# Mutating a minibinder against a YbjN domain protein

The target is a YbjN domain-containing protein from Betaproteobacteria: MSLIDIAQACLDDMQLPATRVPNLPVINLPIDSENGKLNMFVHSHEEAHRIFVYTRPQDLLVPIERIGALTEFLTRANYGLPLGNFEIDMNDGEMNFKNSLDIGDGVLTIKMVQTLIVFSLECLNRYLPGIREVVGGTDPKAAIEAIDGPTKVVIK

The starting design is a helical minibinder of 89 residues: MTLVENSERKLRRAIAYPERAGLIMALVFVAIRNSGEDPEEVLQALEDFLEEYVKKAGGAEREQAKKVLADIREVKNNVDLYMHDENYQ

Co-folded model of the target and the binder:
Amino acid sequence: MSLIDIAQACLDDMQLPATRVPNLPVINLPIDSENGKLNMFVHSHEEAHRIFVYTRPQDLLVPIERIGALTEFLTRANYGLPLGNFEIDMNDGEMNFKNSLDIGDGVLTIKMVQTLIVFSLECLNRYLPGIREVVGGTDPKAAIEAIDGPTKVVIK
Amino acid sequence: MTLVENSERKLRRAIAYPERAGLIMALVFVAIRNSGEDPEEVLQALEDFLEEYVKKAGGAEREQAKKVLADIREVKNNVDLYMHDENYQ
Repeated sequence: MSLIDIAQACLDDMQLPATRVPNLPVINLPIDSENGKLNMFVHSHEEAHRIFVYTRPQDLLVPIERIGALTEFLTRANYGLPLGNFEIDMNDGEMNFKNSLDIGDGVLTIKMVQTLIVFSLECLNRYLPGIREVVGGTDPKAAIEAIDGPTKVVIK
Repeated sequence: MTLVENSERKLRRAIAYPERAGLIMALVFVAIRNSGEDPEEVLQALEDFLEEYVKKAGGAEREQAKKVLADIREVKNNVDLYMHDENYQ
């Protein structure tokens, strides 16, 4: 069973509607989270034995002048995460939460995929209000403190 | 920026970053499918862009560009299979 088939089985078990992307080992699905609408891509490198979960806001537009501030916010959000991290393309502001696993010679299980998916959703949902505030002009240090406070509670 | 212009920018990124190319190509195809534009027309424009890119590129860049071109061609040659939402939910 391929890695992408295991990922599809995981999504089926979670009762999440998902579609294969044309001609690619990629699954795409929309997700309604508490803090906004998200879009998720699950990508497998079958020969490399790697699986990736990319999660992103559906409707985020980042003005060029705000990319620097958003980069600072995302970097501050990354510090202390146990899994995954935010990425941003500094050229245009395109951002994701990326979570991935290299299984080596092991076997990918549905639970491993579920962990990648659930943590990615919870993490992006947590920081999405701060992402929007920073894009809208809020100072990134203030935005991150509003979410994480003086002591960051680790997202399990 | 038009769909074609944005897609061409993404194709350049897929050529530059092979490990990320799968995600980037997925973003391109999903954008085309969701756009309301004629996917055959958009994919033709992207094929034309990539053919010119391949002619000018060399080495590893050319080999990656050929892979991206092959992905575009496969979808373009099978638009009804890949781009009709009713068949691929």

The site is a stretch of sheet bordered by loops. Its strands present Val26, Phe41, His43 and Tyr54, next to a largely nonpolar loop running from Val21 to Pro25. The target also offers an acidic patch made of Glu87, Asp89, Asp92 and Glu94. The binder lays helix 2 across the sheet, faces the acidic patch with helix 1, and meets the loop with helices 2, 4 and 5.

All structures and binding outcomes here come from computational prediction, not from measurement.

## Round 1: D71Q

Binder Asp71, in helix 4, only grazes target Asn23 and Leu24. With glutamine in its place, predicted affinity holds steady, so the start remains the running best.

Gln71 just brushes Leu24. Binder Glu74 and Tyr82 pick up hydrogen bonds to the same target loop, but these bring no evident benefit.

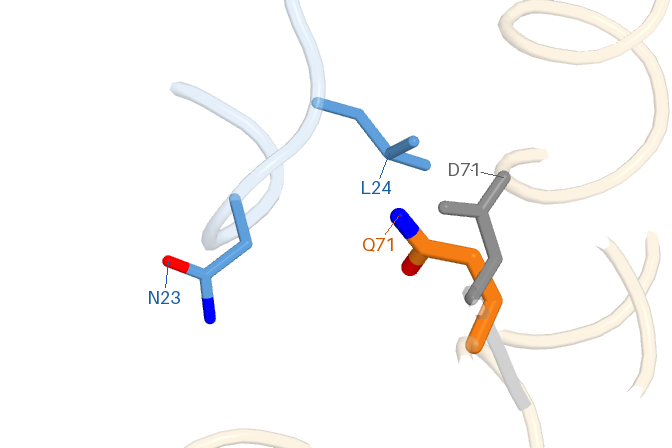
D71Q beside target Asn23 and Leu24, with the old side chain in gray, the new one in orange and target residues in blue. Each close-up shows one of several predicted models, with close polar atoms joined by dashes; the text counts only contacts that most of the models share.

## Round 2: M25I

Met25, in binder helix 2, rests against target Leu24. Changing it to isoleucine is predicted to be harmless, but offers no gain and is not kept.

Ile25 meets the same leucine, which suggests that either nonpolar shape can cover this spot.

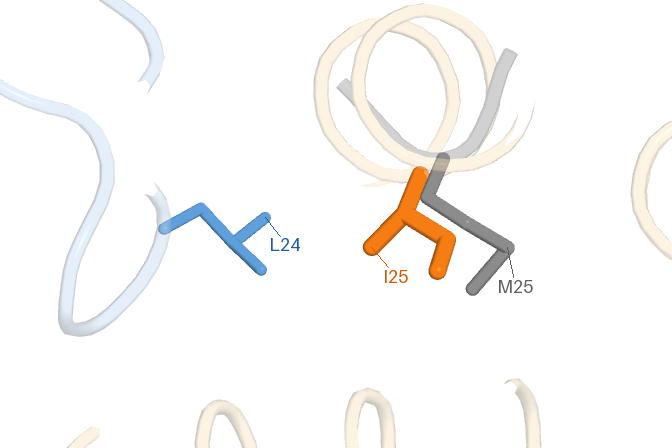
M25I next to target Leu24.

## Round 3: E74T

Glu74, in binder helix 4, lies against target Asn23. The threonine variant is predicted to bind about as well, and the running best is unchanged.

Thr74 still reaches Asn23, so this contact seems to need neither glutamate's length nor its charge.

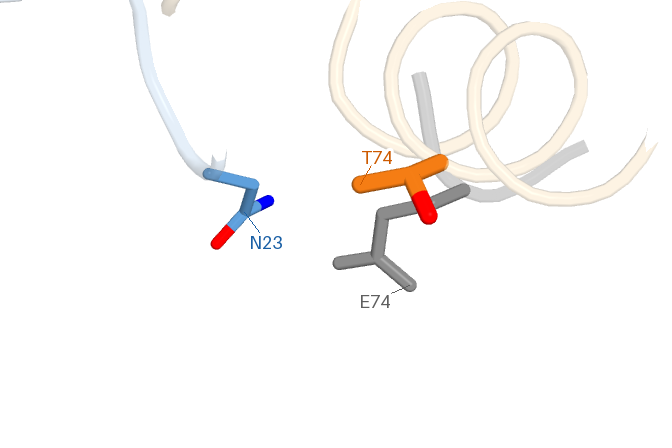
E74T next to target Asn23.

## Round 4: L23R

Leu23, in binder helix 2, sits on the aromatic rings of target Phe41 and Tyr54. With arginine here, predicted affinity falls steeply, and leucine stays.

The variant cannot be placed reliably on the target, so its contacts are unknown. A likely cause is the cost of burying a long, charged side chain where a nonpolar one fitted.

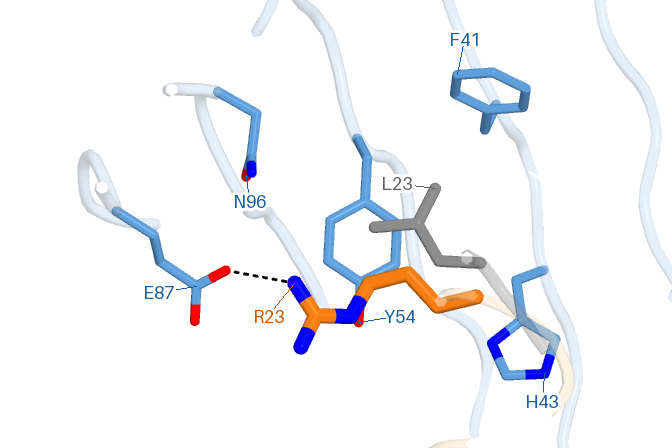
L23R among target Phe41, His43, Tyr54, Glu87 and Asn96.

## Round 5: L23V and R33Y

Binder Leu23, the partner of target Phe41 and Tyr54, becomes valine. Farther along helix 2, Arg33, which skims target Thr19, Arg20 and Pro22, becomes tyrosine. The pair is predicted to bind far worse and is dropped.

No dependable binding arrangement emerges. Valine is nonpolar, but it is shorter than leucine and less suited to a helix, so it may fail to reach the rings. The tyrosine could also be responsible.

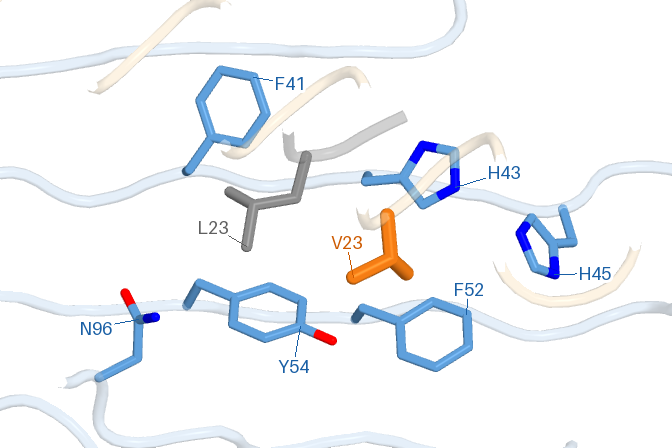
L23V with target Phe41, His43, Tyr54 and their neighbors.

## Round 6: R13N

Arg13, in binder helix 1, forms a salt bridge with target Asp89. Asparagine leaves predicted affinity about where it was, and the mutation is not carried forward.

Asn13 loses the bridge and keeps only a glancing contact with Asp89. That charge pair may be worth little by itself, as is common where water competes for both partners.

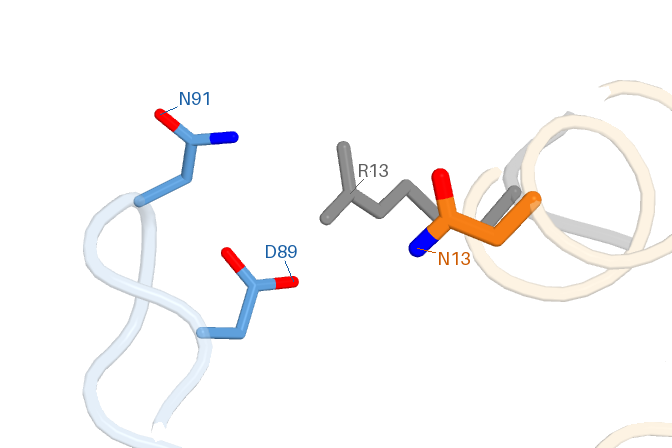
R13N near target Asp89 and Asn91.

## Round 7: L27Q

Leu27, in binder helix 2, leans on target Phe41 and Arg56. Glutamine is predicted to be harmless here, though no improvement, so the start is still the running best.

Gln27 keeps Phe41 and lets go of Arg56. Elsewhere, binder Glu19 gains a backbone hydrogen bond to target His45, binder Lys10 comes near the similarly charged Arg56, and binder Glu74 leaves target Asn23. These shifts may roughly cancel.

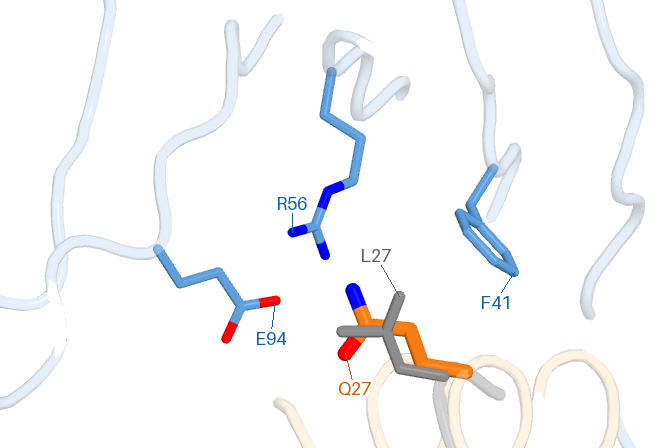
L27Q with target Phe41, Arg56 and Glu94.

## Round 8: G22D

Gly22, in binder helix 2, has no side chain and makes only faint contact with target Leu24, Val26 and His43. With aspartate, predicted affinity rises, and this variant becomes the running best.

Asp22 settles against target Leu24, Pro25 and His43. It probably fills space that glycine left empty, and replacing a flexible glycine may also steady the helix. No salt bridge appears, so the charge has no clear role.

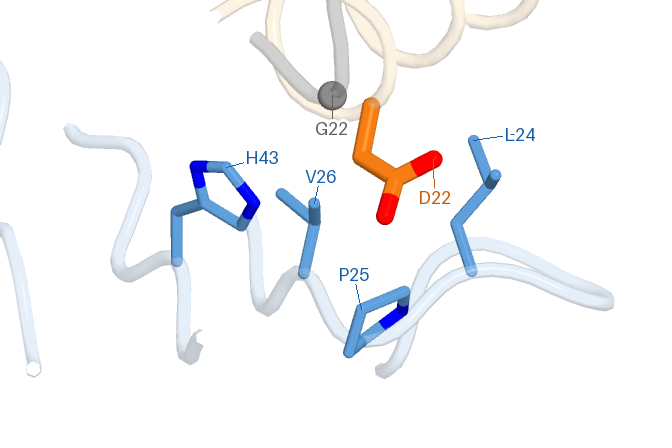
G22D with target Leu24, Pro25, Val26 and His43.

## Round 9: A26D and F29L

Both mutations lie in binder helix 2. Ala26 nestles among target Val21, Val26 and Phe41, while Phe29 touches target Leu24. Together the changes are predicted to be very harmful, and neither is kept.

The modelled complex is too uncertain to read. Aspartate is the likelier culprit, since it would push a charge into a snug hydrophobic space, but its effect cannot be separated from the loss of the Phe29 ring.

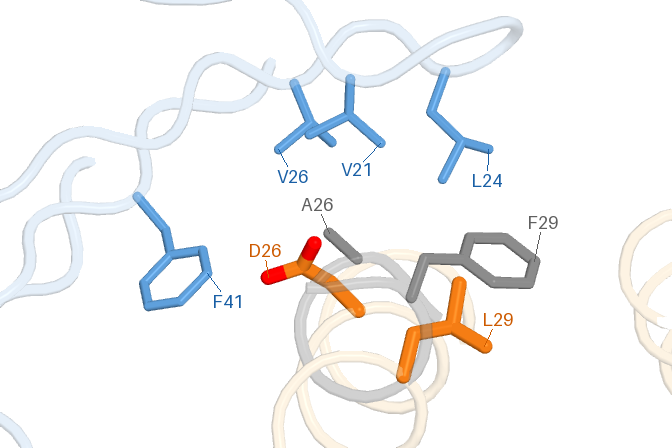
A26D and F29L with target Val21, Leu24, Val26 and Phe41.

## Round 10: D85P

Asp85 sits in a loop near the binder's C-terminus and has no lasting contact with the target. The proline variant is predicted to bind better, so D85P joins G22D in the running best.

Pro85 lies against target Thr19 and Pro22. Binder Leu81 now reaches Pro22 too, Leu23 adds target His43, and Arg33 hydrogen-bonds to target Asn28, while Glu74 slips off target Asn23. Proline's rigid, nonpolar ring plausibly supplies a packing surface and holds this end of the binder in place.

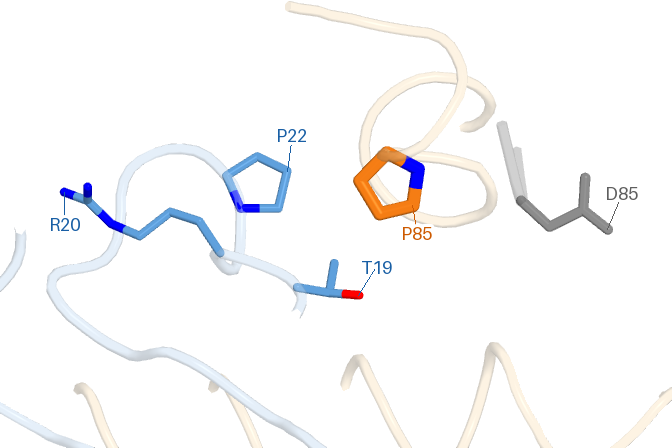
D85P near target Thr19, Arg20 and Pro22, with the old binder superimposed on the new pose.

## Round 11: R9H and D22W

Arg9, in binder helix 1, presses against target Asp92 and forms a salt bridge with it. Binder Asp22 contacts target Leu24, Pro25 and His43. When they become histidine and tryptophan, predicted affinity falls a long way, and the running best stands.

There is no trustworthy pose to inspect. Tryptophan may be too bulky for the space at position 22, and a mostly uncharged histidine would probably lose the bridge. Either or both could be to blame.

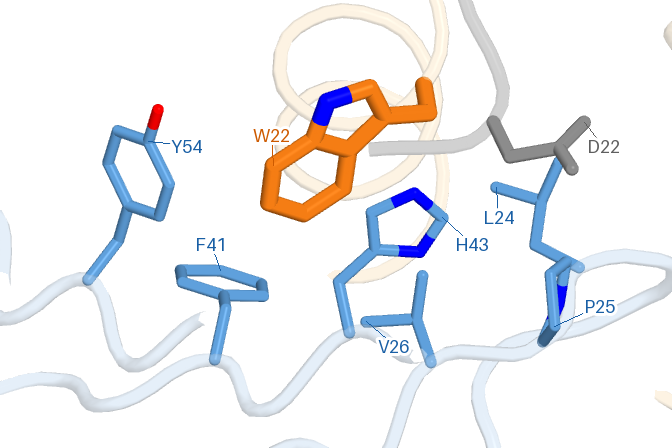
D22W with target Leu24, Pro25, Val26, Phe41, His43 and Tyr54.

## Round 12: R33N

In the running best, binder Arg33 extends from helix 2 to hydrogen-bond with target Asn28. Asparagine is predicted to be harmful, so arginine stays.

Asn33 makes no consistent contact, presumably because it is too short. The losses spread: binder Leu23 leaves target His43, Leu81 leaves target Pro22, and Tyr82 loses its hydrogen bond to target Asn23. Arginine's reach may therefore help seat the wider interface.

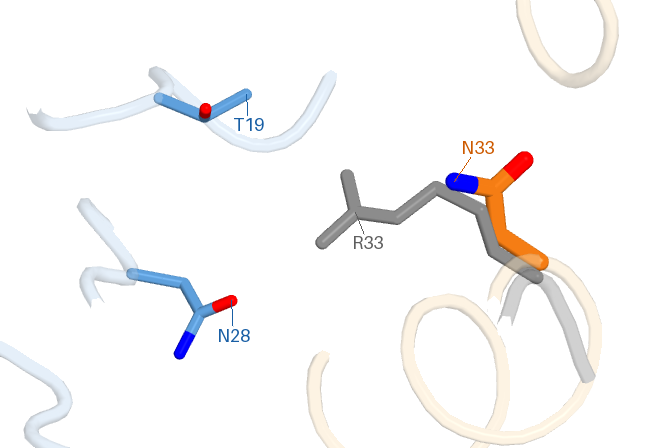
R33N near target Thr19 and Asn28.

## Round 13: E19G and D22E

Early in binder helix 2, Glu19 has a backbone hydrogen bond with target His45, and Asp22 rests on target Leu24, Pro25 and His43. The double mutant is predicted to bind much like the running best and does not replace it.

Gly19 hardly meets His45. Glu22 keeps Pro25, gives up Leu24 and hydrogen-bonds to His43, which binder Leu23 no longer lies against. A slightly longer acid seems to fit at position 22, although the two mutations could be offsetting each other.

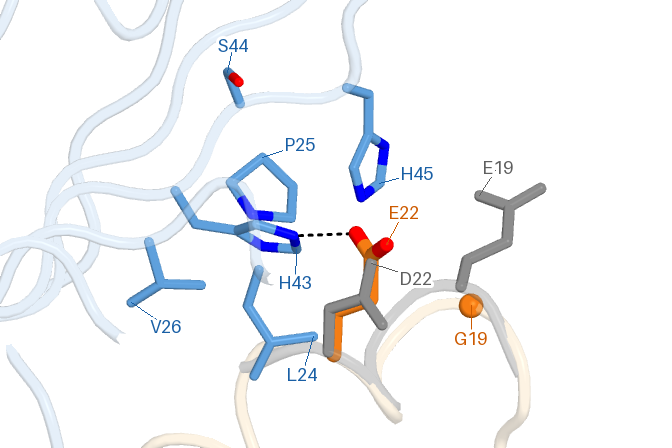
E19G and D22E with target Leu24, Pro25, His43, His45 and their neighbors.

## Round 14: R13K

Binder Arg13, still paired with target Asp89, now becomes lysine. Predicted affinity rises, and the running best takes on R13K.

Lys13 forms salt bridges with target Asp89, Asp92 and Glu94. Its compact charged tip appears to fit between the acids. That would agree with round 6: the bridge to Asp89 alone is dispensable, whereas engaging the cluster adds something.

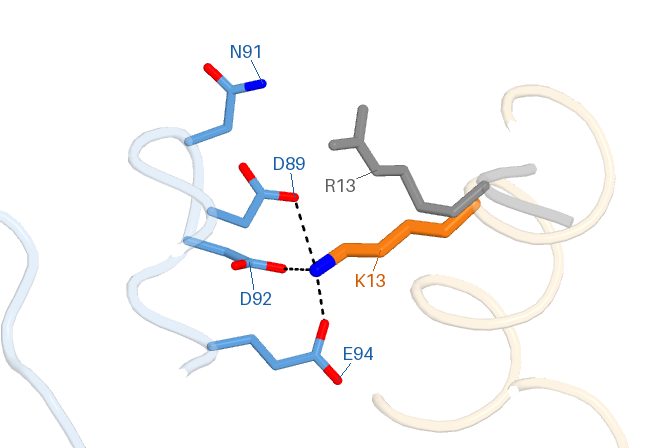
R13K with target Asp89, Asn91, Asp92 and Glu94.

## Round 15: L27M and F29I

In binder helix 2, Leu27 contacts target Phe41 and Arg56, and Phe29 contacts target Leu24. Swapping in methionine and isoleucine is predicted to be helpful, and both are kept.

Met27 retains leucine's partners. Ile29 turns to target Val21, while binder Met25 now covers Leu24. The nonpolar surfaces may simply mesh better, but neither mutation is tested alone, so neither can take the credit.

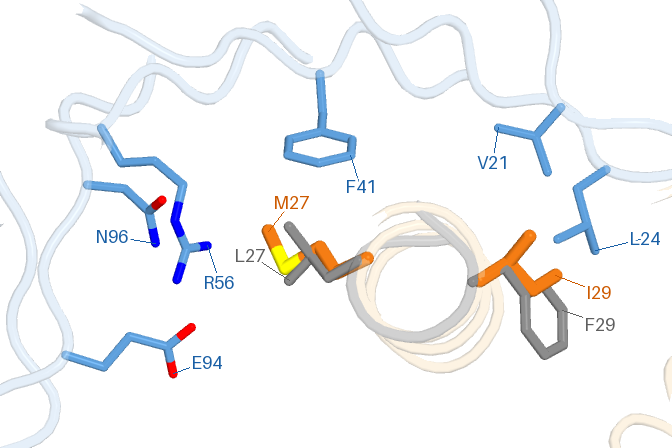
L27M and F29I with target Val21, Leu24, Phe41, Arg56 and their neighbors.

## The resulting design

The best design of the series carries R13K, G22D, L27M, F29I and D85P, and is predicted to bind far better than the start.

Its sequence is: MTLVENSERKLRKAIAYPERADLIMAMVIVAIRNSGEDPEEVLQALEDFLEEYVKKAGGAEREQAKKVLADIREVKNNVDLYMHPENYQ

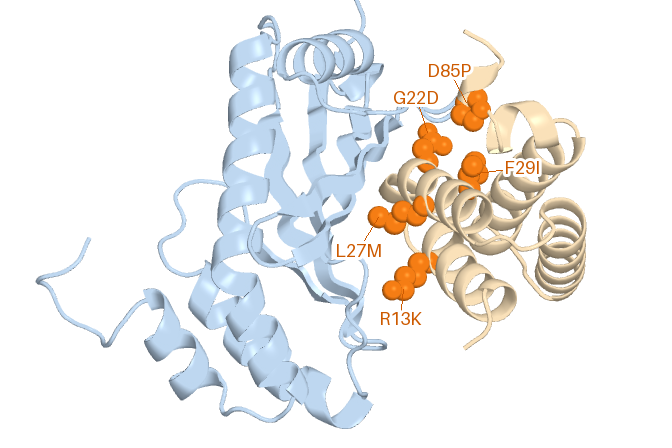
The final complex, with the target in pale blue, the binder in pale orange and side chains that differ from the start as orange spheres.

## What this target wants from a binder

The predictions favor a nonpolar helix face over target Val21, Val26, Phe41 and Tyr54. On the binder, that means leucine at 23, a small alanine at 26, and methionine at 27 paired with isoleucine at 29. Beside this core, position 22 does well with a modestly sized side chain such as aspartate.

Around the edges, they favor positive charge toward the target's acidic patch, with binder Lys13 alongside Arg9, Lys10 and Arg20. Binder Pro85, Leu81 and Tyr82 cover target Pro22. Arginine is preferred to asparagine at binder position 33, although its hydrogen bond is not evident in the final complex. Positions 25, 71 and 74 tolerate the substitutions tried.

The clearest thing to avoid is arginine at binder position 23. Valine at 23, aspartate at 26 and tryptophan at 22 are also suspect, though each accompanies a second mutation when predicted affinity collapses.